The target was an HD domain-containing protein from Klebsiella pneumoniae, modelled with the following sequence, which may be a single domain: QNTLSLINIIIKSIFPDLAMHMQRTAYISLIIAKELNLHKNKIENIYIASNIHDIGFIDKKWSVTASRDIVESEYITEHEANGVMMLNEISIFEPALTIIGQHHISWVANNPEKYPLECHILHMADAFELFTQYQL

Its binding site was a largely helical, hydrophobic surface, against which a 67-residue minibinder laid two helices. The starting sequence was: MRSREEELEDFLEASLGPIFSRLMAEEEREEGRPGGSSPRSAAELARKFRRIKERLLRIWRALERAA

Modelled complex:
Amino acid sequence: QNTLSLINIIIKSIFPDLAMHMQRTAYISLIIAKELNLHKNKIENIYIASNIHDIGFIDKKWSVTASRDIVESEYITEHEANGVMMLNEISIFEPALTIIGQHHISWVANNPEKYPLECHILHMADAFELFTQYQL
Amino acid sequence: MRSREEELEDFLEASLGPIFSRLMAEEEREEGRPGGSSPRSAAELARKFRRIKERLLRIWRALERAA
Repeated sequence: QNTLSLINIIIKSIFPDLAMHMQRTAYISLIIAKELNLHKNKIENIYIASNIHDIGFIDKKWSVTASRDIVESEYITEHEANGVMMLNEISIFEPALTIIGQHHISWVANNPEKYPLECHILHMADAFELFTQYQL
Repeated sequence: MRSREEELEDFLEASLGPIFSRLMAEEEREEGRPGGSSPRSAAELARKFRRIKERLLRIWRALERAA
């Protein structure tokens, strides 16, 4: 996806820590999705969503601490809504918008069958990546 | 007192449960017939989950050593 790659390069130039977080999260999401032998459509949508899932932090200062503090939130957070608003007119992101908009939903507080599988995979990958960054 | 590795293991188990439930529900819906969610399908999924857990724990341990 040339458009996604260009956006990632620009974000990495300006917000390198945020870009690295999203790229590592995307790699982890692929590991999970491929081990599950998911349909190619789902794997592609997860990869797209994962690579840009925290773009809503561009309006604010992103930090690993800020992301980790909200990763286990039971509610949709402000940056998820921002990300959807920023991307909703770009057609290549349309299949990923639901995934981006709901990736922090706690499955303890919600019926797991209510939300798309891709949301749960992204949430797991997101939380894992942030967890590994805070082991120090 | 729980170690960081024990916390991660608990997190991984908790995270995989909803994914398991979602996949089993999707398989049932797609098959639409008795036997769609066979014991073989559940066992295959369990093996995939064990592989996911092992790969992620290995990544974490490698990151721990580098830090």

Binder helix 1 ran from target F131 and F128 past M124 to L117, while helix 2 covered target I31, I32, E35 and L36 and reached back to F128. All structures and binding outcomes described here were computed predictions, and none was measured. Each variant was built on and compared with the best design so far, called the reference. Substitutions always refer to the binder.

R55->F/E64->R was predicted to have little effect on affinity and was not kept. In helix 2, R55 had lain against target I31 and formed a salt bridge with target E35, whereas phenylalanine retained only I31. R64 merely grazed target Q135, which E64 had contacted. New packing elsewhere, including binder W60 against target F131, may have offset these losses.

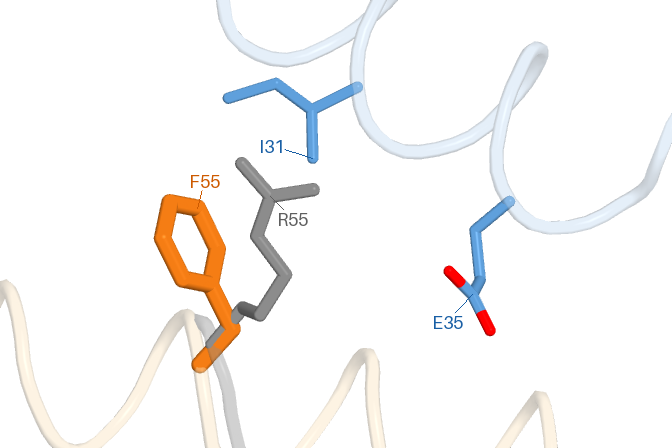
R55->F beside target I31 and E35, with the old side chain in gray, the new one in orange and target residues in blue. Dashes in these pictures mark polar contacts in a single prediction; the discussion ignores those that don't recur across predictions.

As far as predicted binding went, L16->V/I19->G was strongly detrimental. In the reference, these helix 1 residues covered a hydrophobic patch, L16 meeting target M124 and I19 meeting target L117, H120 and I121. The variant could not be placed reliably, plausibly because shortening one side chain and removing the other left the patch unfilled.

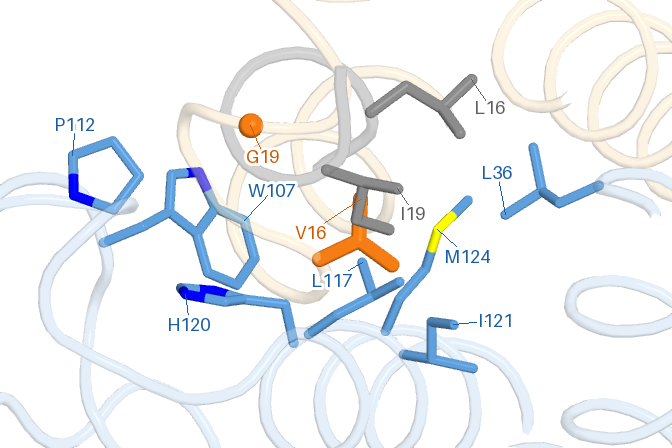
L16->V/I19->G laid onto the reference pose, near target L117, H120, I121 and M124.

R51->Q/I52->S was expected to weaken binding greatly. On helix 2, R51 had paired with target E35, and I52 had nestled among target I32, E35 and L36. No dependable complex emerged. The variant removed a charge and put a small polar group at a hydrophobic contact, and either change could have been responsible.

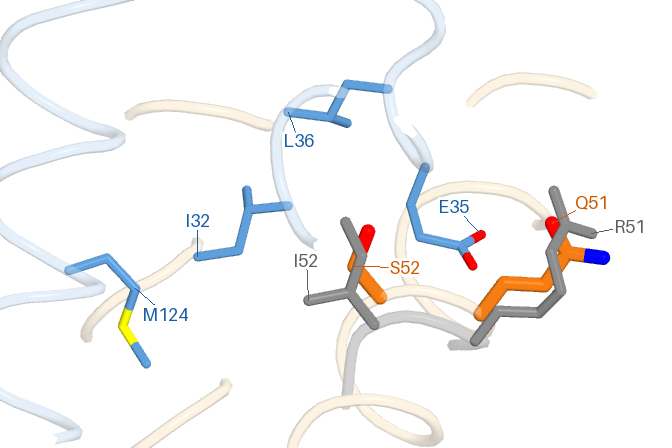
R51->Q/I52->S with target I32, E35, L36 and M124.

The R4->Y/I19->T variant was modelled as far looser than the reference. Near the start of helix 1, R4 had rested on target F131 and hydrogen-bonded to its backbone. The variant's binding mode was unresolved, but tyrosine may have been unable to reproduce that bond, and threonine brought a hydroxyl to the position facing target L117 and I121.

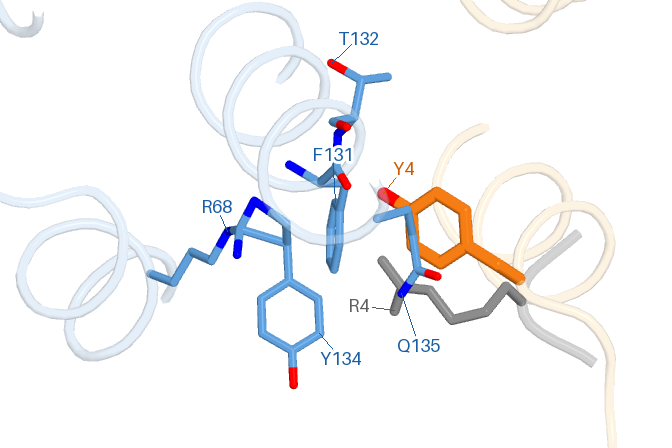
R4->Y with target R68, F131, T132, Y134 and Q135.

L8->W/I19->Y was flagged for a large predicted loss of affinity. Binder L8 had fitted against target F128 and F131, well along helix 1 from I19. With bulky aromatic rings at both positions, the binder found no convincing placement, suggesting that at least one site lacked room for them.

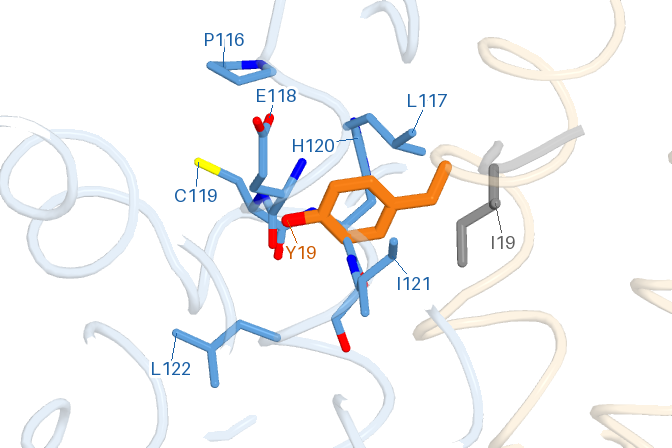
I19->Y superimposed on the reference pose, near target L117, H120 and I121.

For modelled binding, R4->N/S21->M was neutral, and the starting design remained the reference. The shorter N4 lost the backbone hydrogen bond to target F131, while binder W60 gained packing on that residue. S21 had only brushed target P112 and E113, and M21 made no lasting contact. The R4 bond thus seemed dispensable here, casting suspicion on I19->T in the earlier pair.

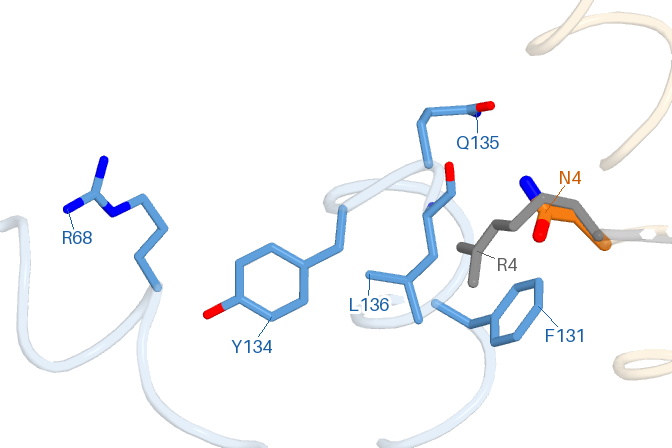
R4->N with target F131, Y134 and Q135.

The prediction for E7->D/L56->D was much weaker binding. E7 in helix 1 had touched target F131, and L56 in helix 2 had lain against target F128. No reliable arrangement was obtained. Burying a carboxylate against a phenyl ring is costly, which made L56->D the likelier cause, although it was not tested alone.

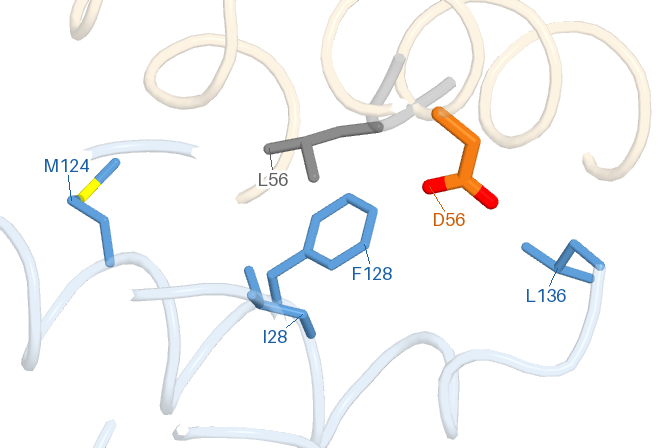
L56->D with target I28, M124, F128 and L136.

S15->H/R29->A gave a binder predicted to be tighter than the reference. In the middle of helix 1, S15 had reached only target M124, whereas histidine kept that contact and extended to target W107. Position 29 had no persistent contact before or after. The larger ring probably filled unused space, though alanine might also have stabilized the helix. Both substitutions were carried forward in the new reference.

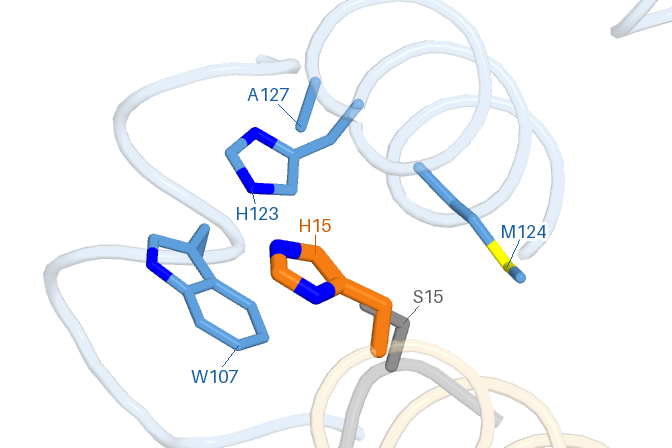
S15->H with target W107, H123, M124 and A127.

L23->I/I52->V registered no clear change in computed affinity and was not adopted. I23 in helix 1 stayed on target L117 but lost target L36, while V52 preserved the packing on target I32, E35 and L36. Among other shifts, binder R40 gained a hydrogen bond to the backbone of target L36. Conservative aliphatic changes appeared tolerable here.

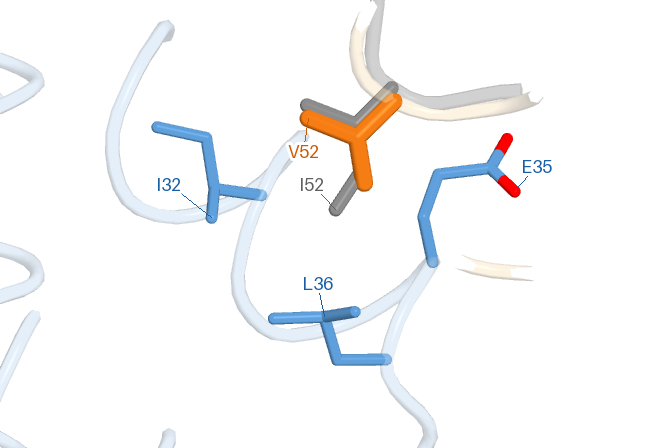
I52->V with target I32, E35 and L36.

In terms of predicted binding, I19->M/W60->T was detrimental. M19 kept the partners of isoleucine and added target W107, but T60 in helix 2 scarcely reached target T132, against which tryptophan had rested. Losing the large ring may have outweighed the added contact, or flexible methionine may have fitted less well than isoleucine.

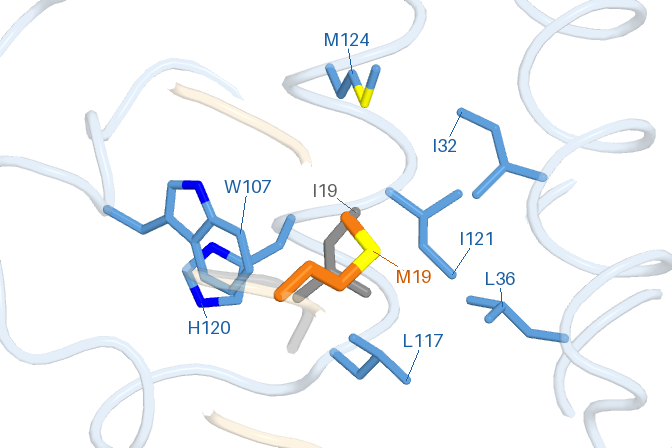
I19->M with target W107, L117, H120, I121 and M124.

F11->R/R22->Q was expected to strengthen binding. In helix 1, F11 had lain on target A127 and F128, whereas R11 formed a salt bridge with target E72 and leaned on target F131. Q22 retained target L117 but gave up arginine's other packing and its hydrogen bonds to the backbone of target E113 and Y115. Binder R4, L12 and H15 gained contacts with target Y134, M124 and H123, respectively. The new charge pair and adjusted packing plausibly outweighed the losses, and the variant became the reference with both substitutions.

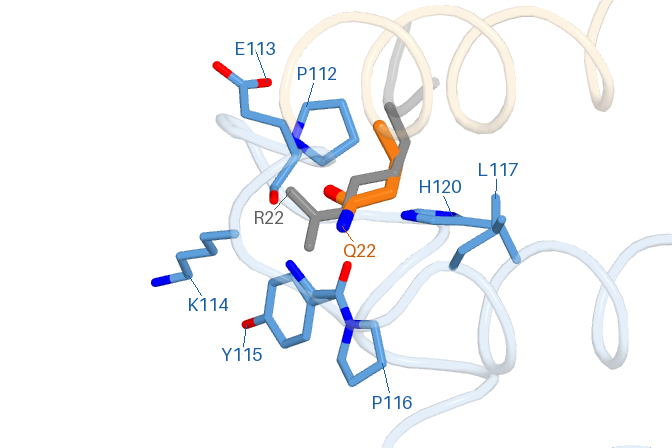
R22->Q with target P112, E113, Y115, L117 and H120.

With R51->K/R55->M, the binder was computed to be far looser than this reference. K51 maintained its salt bridge to target E35, and M55 still lay against target I31 and E35 but had no charge to pair. Binder R4 also lost packing on target Y134, and binder L56 on target I32. These changes did not fully explain so large a drop, since the first variant had lost the R55 bridge without evident cost.

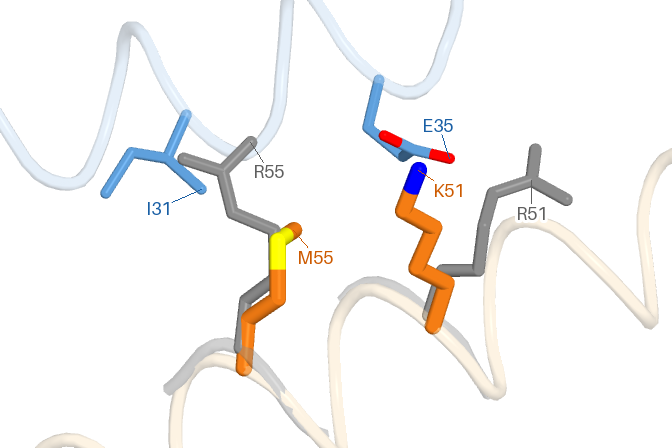
R51->K/R55->M with target I31 and E35.

A large loss of affinity was predicted for H15->M/I19->T. H15 had spanned target W107, H123 and M124, one helical turn from binder I19, and changing both left no trustworthy complex. The result echoed the earlier variant containing T19, consistent with a need for a nonpolar side chain there, although removing the histidine ring may have contributed.

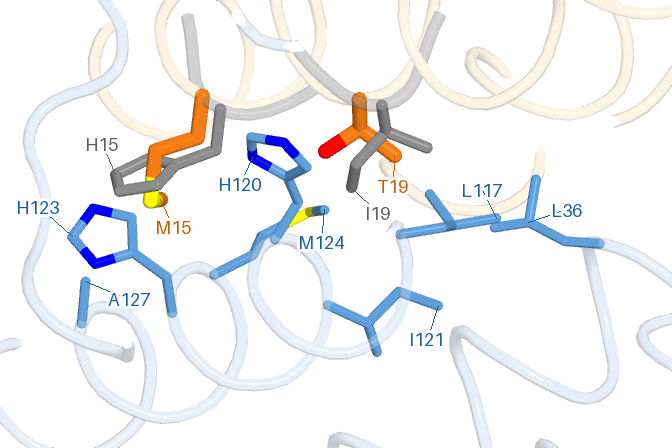
H15->M/I19->T with target L117, H120, I121, H123 and M124.

Where modelled binding was concerned, L45->V/R55->F was highly unfavorable. L45 in helix 2 had only skimmed target L36, while R55 had bridged to target E35. The variant had no well-defined position on the target. Because F55 had been tolerated earlier, either valine, a poorer helix former, disturbed the binder's fold, or the bridge mattered more in this background.

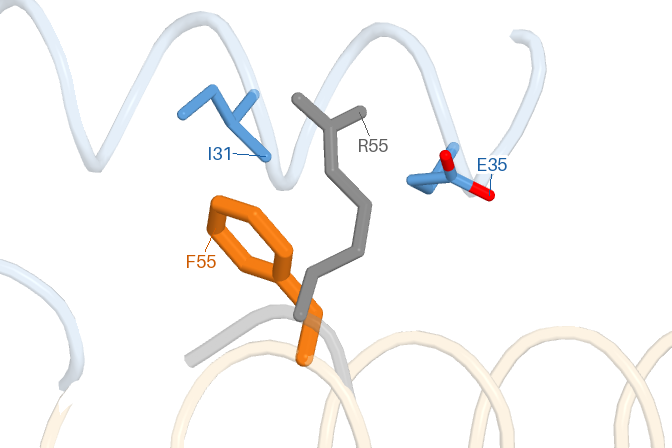
R55->F with target I31 and E35.

Q22->E/L56->Y was predicted to weaken binding sharply. Q22 had contacted target L117, and L56 had sat between target I32 and F128. With no credible complex to inspect, the likely explanations were crowding by the larger, more polar tyrosine or an unfavorable negative charge beside target L117.

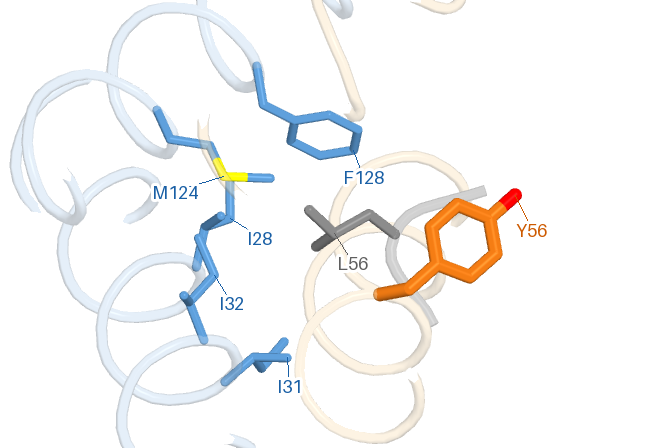
L56->Y laid onto the reference pose, near target I28, I31, I32, M124 and F128.

The R11->K/L56->M variant was modelled as looser than the reference. K11 preserved the salt bridge with target E72 and the contact with target F131. M56 kept target F128 but exchanged target I32 for I28. Binder R55 also lost its bridge to target E35, and binder L12 its contact with target M124, suggesting that even similar side chains could alter how the helices sat.

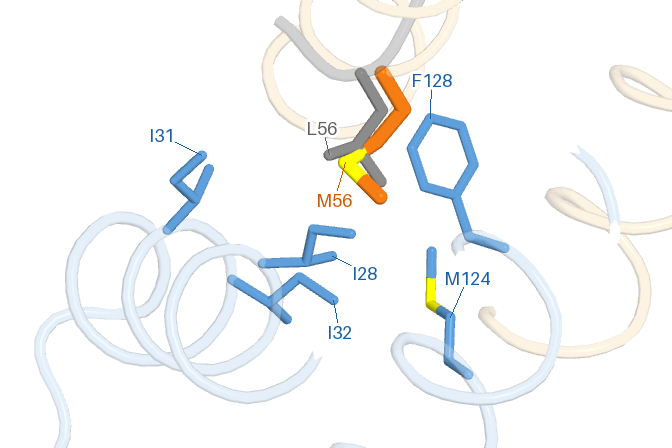
L56->M with target I28, I31, I32, M124 and F128.

R4->S/R55->Y was flagged for a steep fall in computed affinity. In the reference, R4 hydrogen-bonded to the backbone of target F131 and Y134, and R55 paired with target E35. The variant's placement was uncertain. Serine lacks arginine's reach and tyrosine its charge, so polar contacts on both helices may have been lost together.

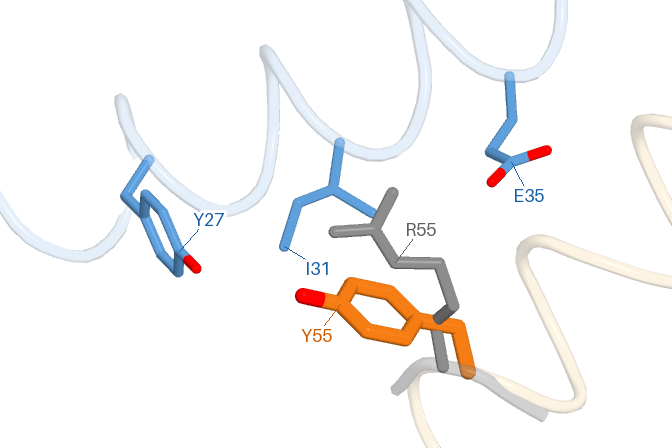
R55->Y superimposed on the reference pose, near target Y27, I31 and E35.

As for predicted binding, L8->Y/P18->A was severely detrimental. In helix 1, L8 had contacted target F128 and F131, and P18 had rested against target W107 and H120. No reliable pose resulted. Tyrosine may have fitted poorly against the two phenylalanines, but its effect could not be separated from the loss of proline, which can also shape a helix.

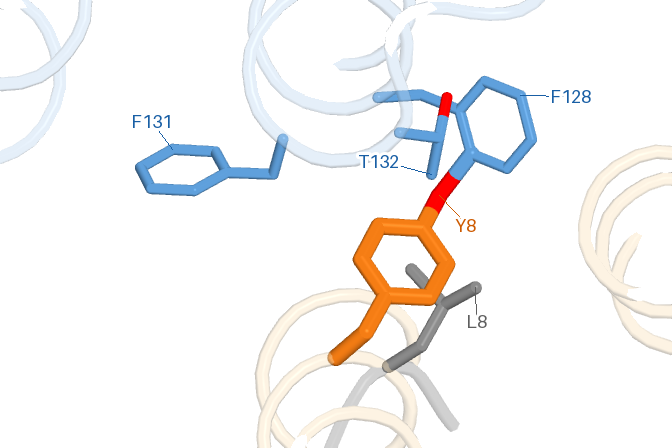
L8->Y with target F128, F131 and T132.

L8->I/R51->W was expected to reduce binding greatly. The binder again lacked a dependable orientation. Isoleucine branches closer to the backbone than leucine and may have met target F128 and F131 less well, while tryptophan could not replace the salt bridge from binder R51 to target E35.

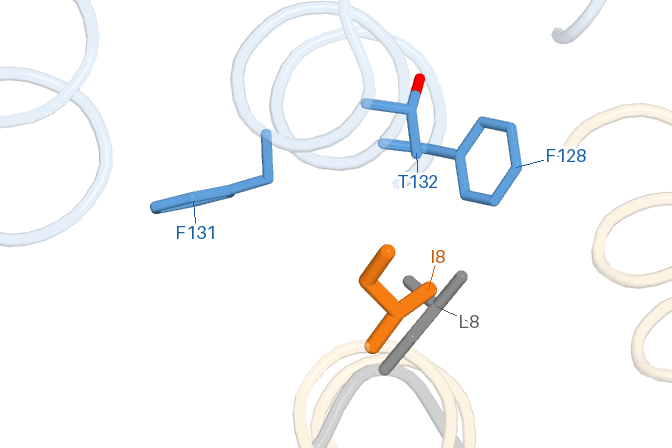
L8->I with target F128, F131 and T132.

The best design overall carried S15->H/R29->A and F11->R/R22->Q. It was predicted to bind better than the starting design, with a confidently modelled interface, and its sequence was: MRSREEELEDRLEAHLGPIFSQLMAEEEAEEGRPGGSSPRSAAELARKFRRIKERLLRIWRALERAA

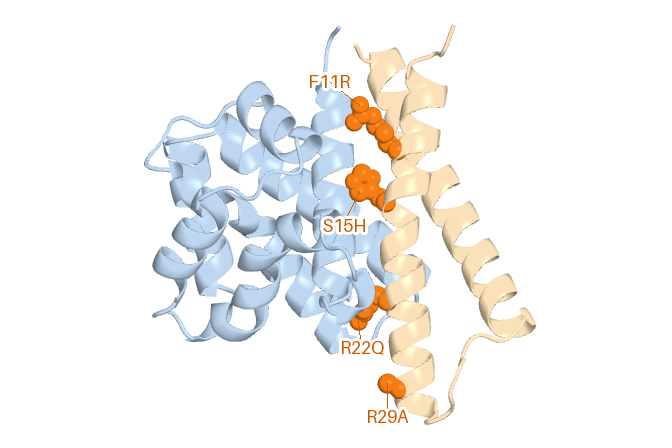
The final complex, with the target in pale blue, the binder in pale orange and the side chains changed from the start as orange spheres.

Taken together, the predictions favored a binder with closely fitted aliphatic side chains along the target's hydrophobic surface. Binder L8 and L56 flanked target F128, binder L12 and L16 covered target M124, binder I19 met target L117, H120 and I121, and binder I52 met target I32 and L36. Valine at position 52 was tolerated together with isoleucine at 23. The preferred design also placed rings beside this core, with H15 and P18 against target W107 and W60 against target F128, F131 and T132. At the edges it offered positive charge to the target's glutamates, through R11 to target E72 and through R51 and R55 to target E35. Binder positions 21, 29 and 64 appeared to contribute little directly, and position 22 did not need arginine.

The predictions disfavored variants with glycine, threonine or tyrosine at binder position 19, aromatic residues at 8, serine at 52, threonine at 60, or any tested replacement of L56. Most variants that removed a positive charge facing target E35 also fared poorly. Because substitutions came in pairs, these preferences remained inferences for any single position, but they supported preserving the size and shape of the hydrophobic core while adding packing and complementary charge around it.